Client: The target is a peptidase S26 domain-containing protein from Archaea: MEKLHVTIRGTSMLPSLKDGQDIICTVYCGQEISVGQVVIFTHPFDNNITAAKRVKIVNDDKLFVEGDNPDPLSSDDSHNFGYIEISSVIAVAD

The starting nanobody is: QVQLVESGGGLVQAGGSLRLSCAASGSTSNISEMGWYRQAPGKQRELVAAITGNEFLIYADSVKGRFTLSRDNAKNTVYLQMNSLKPEDTAVYYCNVRVGRDYWGQGTQVTVSS

This is the structural model for those sequences.
Amino acid sequence: MEKLHVTIRGTSMLPSLKDGQDIICTVYCGQEISVGQVVIFTHPFDNNITAAKRVKIVNDDKLFVEGDNPDPLSSDDSHNFGYIEISSVIAVAD
Amino acid sequence: QVQLVESGGGLVQAGGSLRLSCAASGSTSNISEMGWYRQAPGKQRELVAAITGNEFLIYADSVKGRFTLSRDNAKNTVYLQMNSLKPEDTAVYYCNVRVGRDYWGQGTQVTVSS
Repeated sequence: MEKLHVTIRGTSMLPSLKDGQDIICTVYCGQEISVGQVVIFTHPFDNNITAAKRVKIVNDDKLFVEGDNPDPLSSDDSHNFGYIEISSVIAVAD
Repeated sequence: QVQLVESGGGLVQAGGSLRLSCAASGSTSNISEMGWYRQAPGKQRELVAAITGNEFLIYADSVKGRFTLSRDNAKNTVYLQMNSLKPEDTAVYYCNVRVGRDYWGQGTQVTVSS
């Protein structure tokens, strides 16, 4: 499977991933996604926004994703926009 | 409507360098992604490098450290500096710009001889 280097922007994944941190991801091409993985995905309400969040719930073809930062103002995630479609996932990291 | 003008491809020896450029014009407000894909004969088109509107920077593992993507926002132009070229980099390189939908350049051939 093809690998990507993604440079993270923002603070929603602190303390796990910091702004400007490079992570190695696997291109998503239909493999199984598990709770605890990080997904790179297209925002469900704005095709122009790419985001990185941690998978908390997997439900069939949908994912509940959450930032790691405990600050409630730090993350626009499934608490705000609900479940994302698995089809919106670009890449996955452990 | 977006128009893309690509340049910079060609024939180069292994270990050499090329710089690709892609200028976007037209309705270029709110560009969500700019970057480069490539397609070698018999293979599917693959991402090489991209930068998102909110500045996530993405490189294929095979090119990280050798290729550098940069963007000139004033000119809506993205550049791909390709160093340490290998025969495996031989492909047609396509500029991609996303503004609501994907726009693709015509492709420019890069050929790396051993």

Consultant: However plausible, the structures and binding effects discussed here are predictions, not measurements.

Client: The first design is G100→T, in the binder's CDR3, where the glycine has no lasting contact with the target. How does it fare?

Consultant: It ranks far worse than the starting sequence, which stays as the template, the best design so far. No reliable binding pose emerges. Lost contacts cannot explain this; perhaps the loop needs a backbone shape that glycine adopts easily.

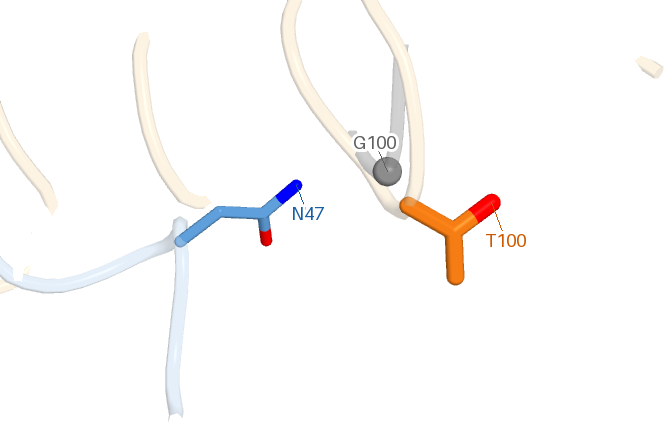
G100→T near target N47, with the old side chain gray, the new one orange and the target's residues blue. These views use one predicted model apiece and draw its polar contacts as dashes; the text follows the consensus of the predictions, so the two can differ.

Client: What about T52→N in CDR2? The threonine rests against target T50.

Consultant: That design ranks far worse, and its placement on the target is uncertain. Asparagine lacks threonine's methyl group and early branch, which may be what fits against T50.

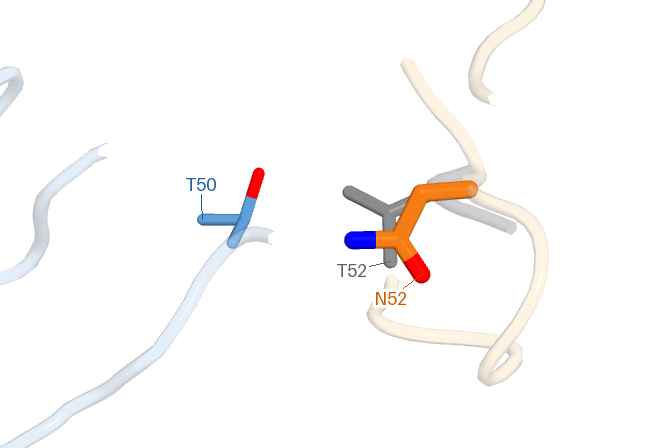
T52→N beside target T50.

Client: I58→L changes a CDR2 residue that lies against target L4 and V6. Does the isomer matter?

Consultant: It ranks better and becomes the template. Leucine only grazes target L4, H5, V6 and I90, and binder F56 loses its packing on target V6. The side chain remains hydrophobic, which suits this patch, but the contacts do not explain the gain.

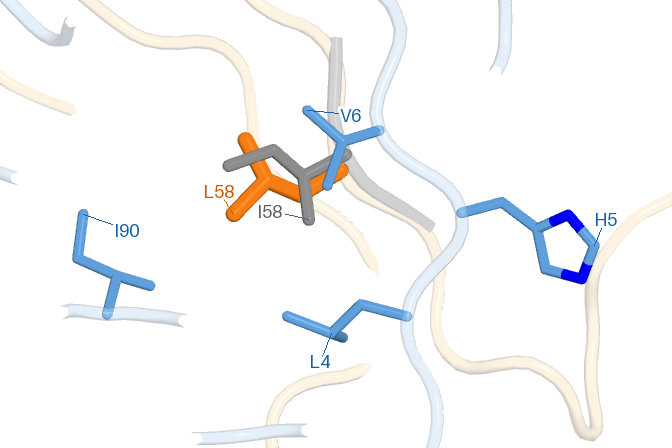
I58→L with target L4, H5, V6 and I90.

Client: In CDR2, F56 packs against target I8, R9, T50 and A51. What does F56→K do?

Consultant: The design ranks far worse, with no dependable pose. Lysine trades a broad aromatic face for a flexible, charged chain, probably losing packing while bringing a positive charge near target R9.

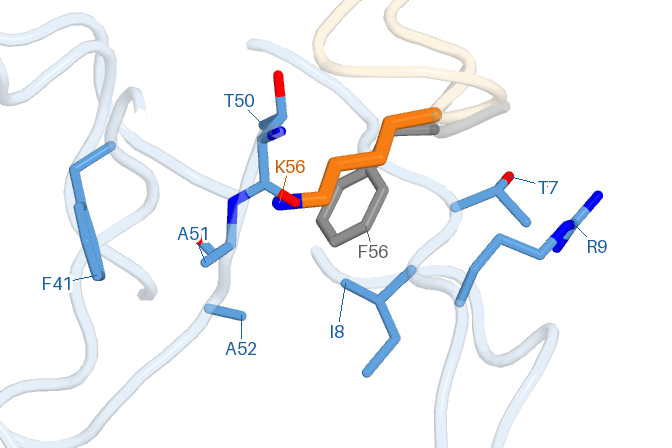
F56→K laid onto the earlier design's pose, with target T7, I8, R9, F41, T50, A51 and A52.

Client: Next is T52→I/Y59→F. Binder T52 touches target T50, and Y59, also in CDR2, shares a backbone hydrogen bond with target H5.

Consultant: Together they rank far worse, and the complex is poorly defined. Each substitution removes a hydroxyl, and isoleucine adds bulk. Either could disturb the fit, and their effects cannot be separated.

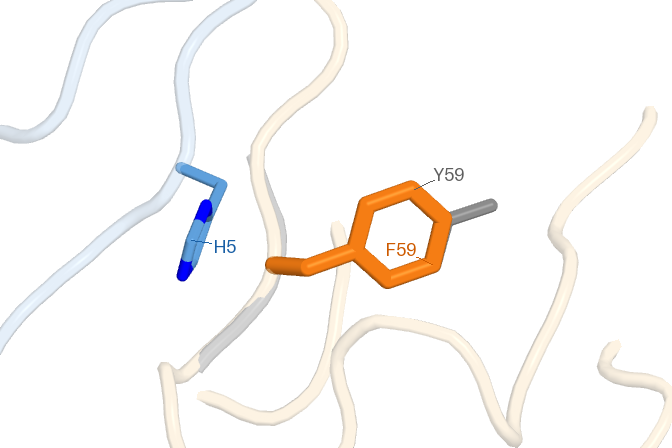
Y59→F beside target H5.

Client: And L57→N/Y59→T? These CDR2 residues bond to target T7 and H5 respectively, backbone to backbone.

Consultant: This pair ranks far worse than the template, with no convincing pose. The original bonds suggest a binder strand paired along a target strand. The new residues have the same backbone groups, so one or both old side chains may help hold that strand in position.

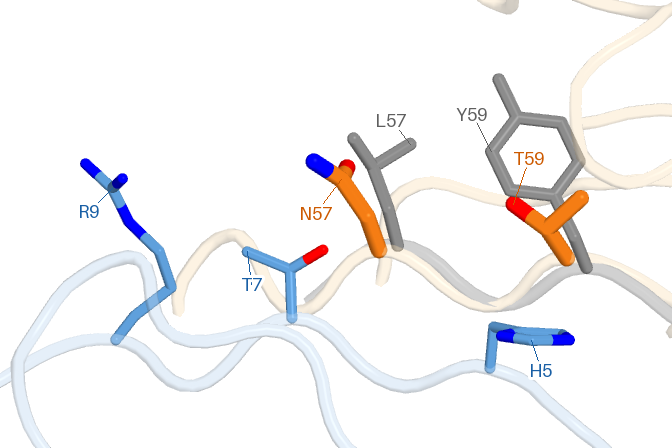
L57→N/Y59→T with target H5, T7 and R9.

Client: How about T52→S/Y59→H? Again, the threonine meets target T50 and the tyrosine's backbone pairs with target H5.

Consultant: It ranks far worse, and no trustworthy arrangement appears. Serine keeps the hydroxyl and histidine keeps a ring, but those similarities are not enough in combination. The missing methyl, the smaller and more polar ring, or both could be responsible.

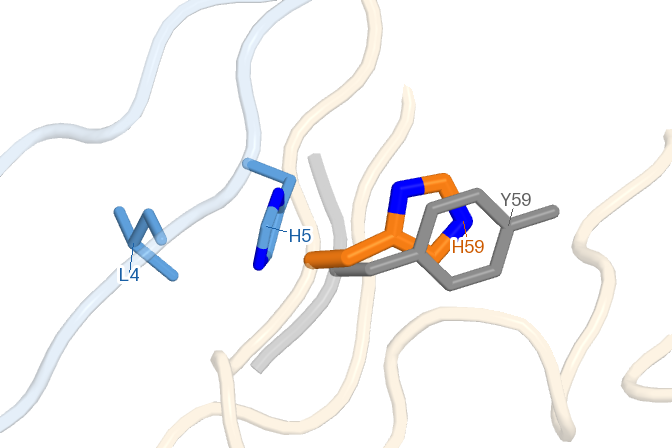
Y59→H near target L4 and H5.

Client: V99→I is in CDR3, where the valine makes no consistent target contact. What happens?

Consultant: The ranking is about the same, so the template keeps valine. Isoleucine makes no consistent contact either, and its extra carbon presumably has little bearing on the interface.

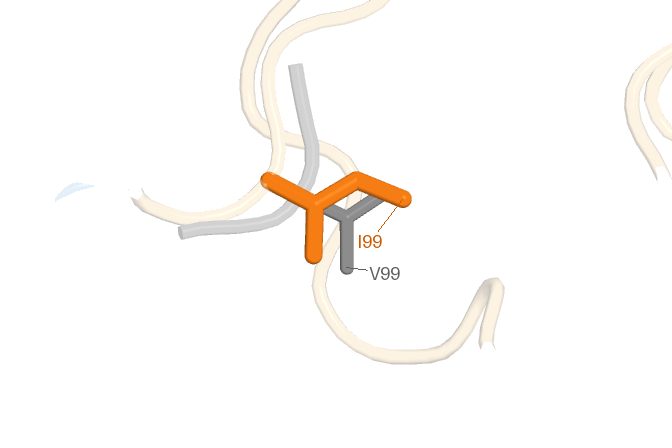
V99→I, with no target residue close enough to be drawn.

Client: In the current template, binder G100 just brushes target N47. How does G100→A do?

Consultant: It ranks far worse and leaves the pose uncertain. Even a methyl group is costly where threonine also fails, which suggests that the loop needs glycine's backbone freedom or has no room for a side chain.

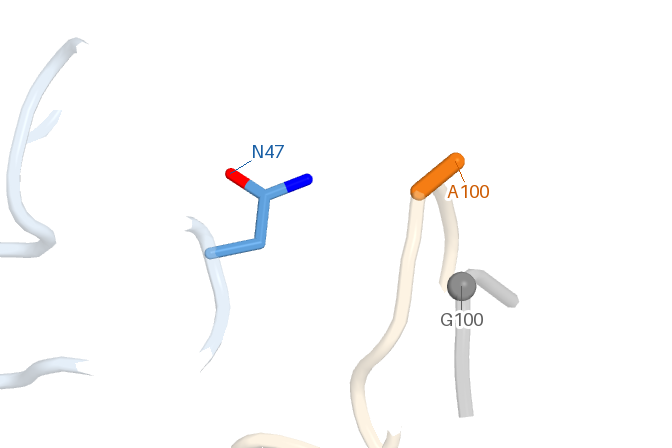
G100→A near target N47.

Client: Consider G53→N/F56→L in CDR2. The glycine lightly touches target N48, while the phenylalanine lies on target I8, R9, T50 and A51.

Consultant: The combination ranks far worse, without a credible pose. Leucine may cover the patch less well than a ring, or asparagine may crowd the loop. This design alone cannot tell us which.

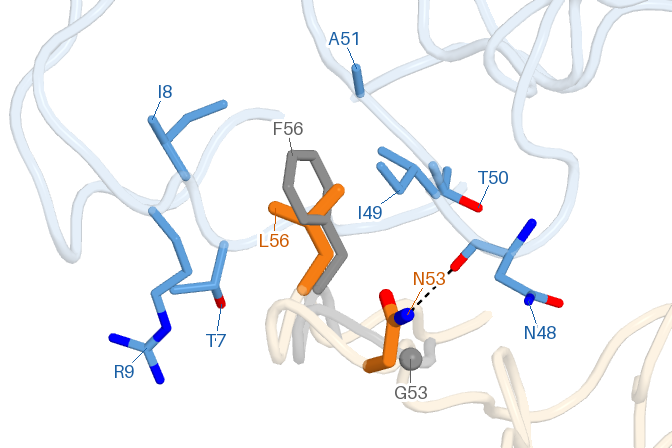
G53→N/F56→L with target T7, I8, R9, N48, I49, T50 and A51.

Client: Binder N54, in CDR2, sits against target I49 and T50 and hydrogen-bonds to the T50 backbone. What comes of N54→D?

Consultant: Aspartate ranks far worse, and the binder has no clear placement. Although similar in shape, it lacks asparagine's hydrogen-bond donor. If the partner is the backbone carbonyl of T50, a favorable bond would give way to repulsion between oxygens.

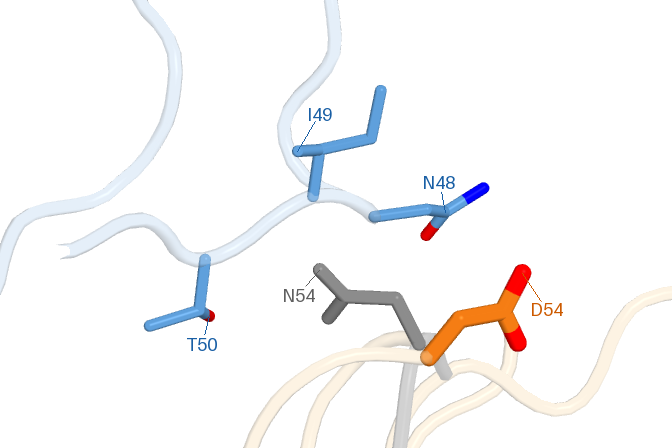
N54→D with target N48, I49 and T50.

Client: Its neighbor E55 makes only glancing contact with target T7 and R9. What about E55→N?

Consultant: This one ranks better, so the template now carries N55 along with L58. The asparagine forms a backbone hydrogen bond with target R9, and binder F56 gains packing on target I40. Those contacts plausibly outweigh any loose attraction between the old glutamate and the arginine.

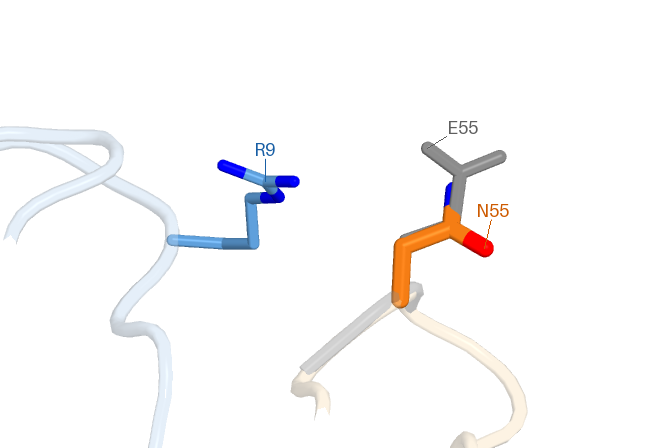
E55→N beside target R9.

Client: Now F56→L comes alone. The ring currently contacts target I8, R9, I40, T50, A51 and A52.

Consultant: On its own it ranks far worse, with no reliable pose, so the substitution is damaging even without G53→N. Hydrophobicity seems insufficient here; the site probably needs the ring's size and flat shape.

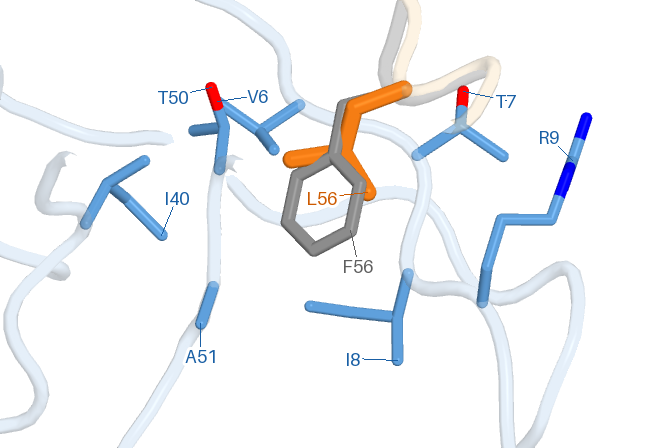
F56→L with target V6, T7, I8, R9, I40, T50 and A51.

Client: What of L58→I/R98→Q? Binder L58 now leans on target L4, and R98 in CDR3 has no persistent target contact.

Consultant: The design ranks worse, and the template stands. Isoleucine packs against target L4 and V6, glutamine finds no steady partner, and binder N55 loses its bond to target R9. That loss may contribute, but it cannot be assigned to either substitution.

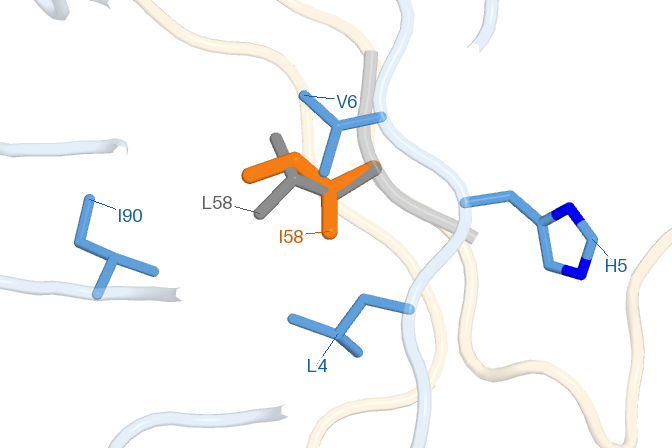
L58→I with target L4, H5, V6 and I90.

Client: L57→D alters the binder residue whose backbone pairs with target T7. How does it rank?

Consultant: Far worse, and the pose becomes doubtful. Aspartate, like the asparagine tried here earlier, is a poor strand former compared with leucine, so it may unsettle the backbone pairing.

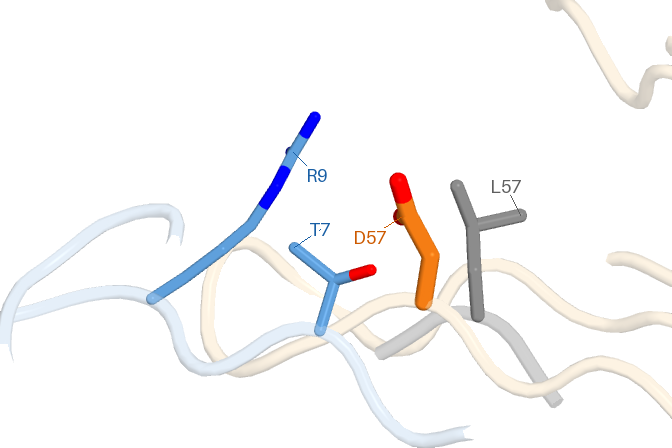
L57→D near target T7 and R9.

Client: And G53→A/L58→I? The glycine skims target N48, and the leucine rests on target L4.

Consultant: It ranks better, and both substitutions enter the template. Alanine packs against target N48, and isoleucine against target L4 and V6. Binder S32 also gains packing on N48, while binder N30 loses it. The new methyl may fill a small gap, an appealing explanation given leucine's earlier advantage at position 58, but no design tests alanine alone.

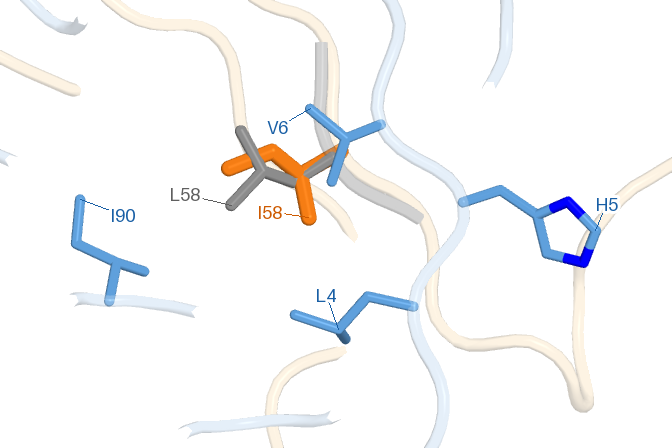
L58→I beside target L4, H5, V6 and I90.

Client: In this template, binder F56 covers target I8, R9, I40, T50 and A51. What does F56→S give?

Consultant: Serine ranks far worse, with no well-defined complex. A small polar side chain probably leaves most of that surface uncovered. As with lysine and leucine, the missing ring is the likely cause.

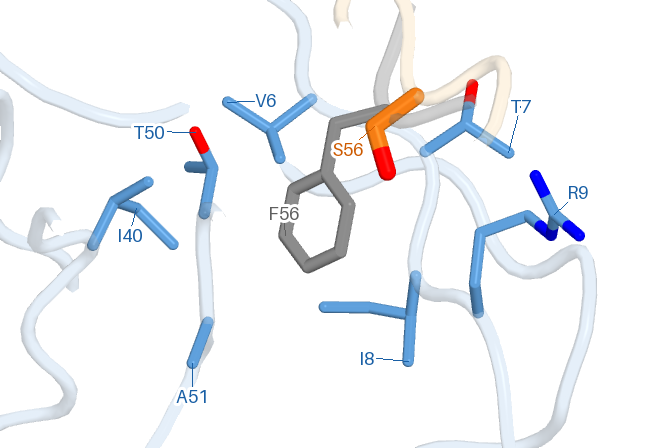
F56→S with target V6, T7, I8, R9, I40, T50 and A51.

Client: S32→Q is in CDR1, where the serine touches target N48. How does that compare?

Consultant: It ranks about level with the template and is not carried forward. Glutamine packs against target N47 instead, apparently exchanging one polar neighbor for another of similar value.

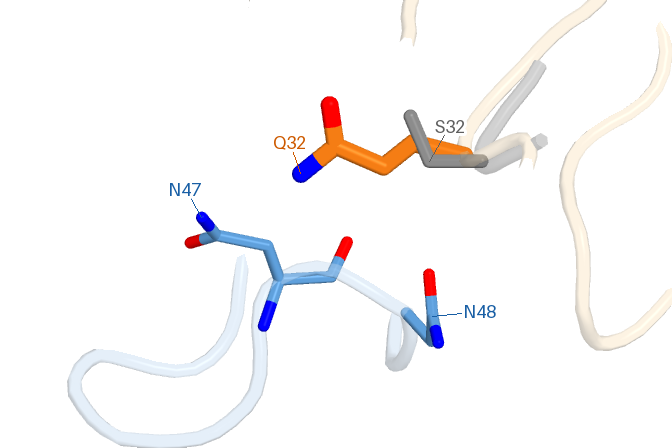
S32→Q with target N47 and N48.

Client: Which design is best overall?

Consultant: The one carrying G53→A/E55→N, with position 58 back at its original isoleucine. It ranks far better than the start, and its interface is predicted with confidence. Its sequence is: QVQLVESGGGLVQAGGSLRLSCAASGSTSNISEMGWYRQAPGKQRELVAAITANNFLIYADSVKGRFTLSRDNAKNTVYLQMNSLKPEDTAVYYCNVRVGRDYWGQGTQVTVSS

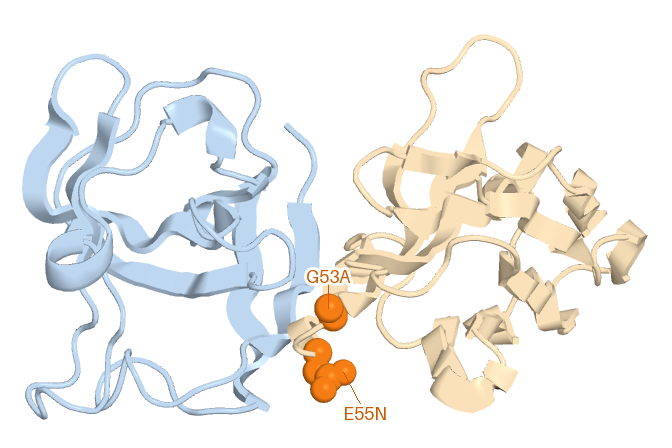
The final complex, with the target pale blue, the binder pale orange and the side chains from G53→A/E55→N as orange spheres.

Client: So what does this target want from a binder?

Consultant: The predictions favor a binder that pairs with the target's strand, with the backbones of binder L57, Y59 and D61 bonding to target T7, H5 and K3. Beside that strand they favor phenylalanine at binder position 56, lying across target I8, R9, I40, T50 and A51, and leucine or isoleucine at 58, facing target L4. Framework K64 adds a salt bridge to target D22, though neither it nor D61 is tested by substitution.

Along target N48 to T50, the favored binder residues are compact: threonine at 52, alanine at 53 and a hydrogen-bonding asparagine at 54. At binder position 55, neutral asparagine is preferred to glutamate, despite the nearby target R9.

In the binder, the predictions argue against losing the ring at 56, placing aspartate at 54 or 57, or giving G100 a side chain. T52 and Y59 are also safest kept, although the evidence for Y59 comes only from paired substitutions.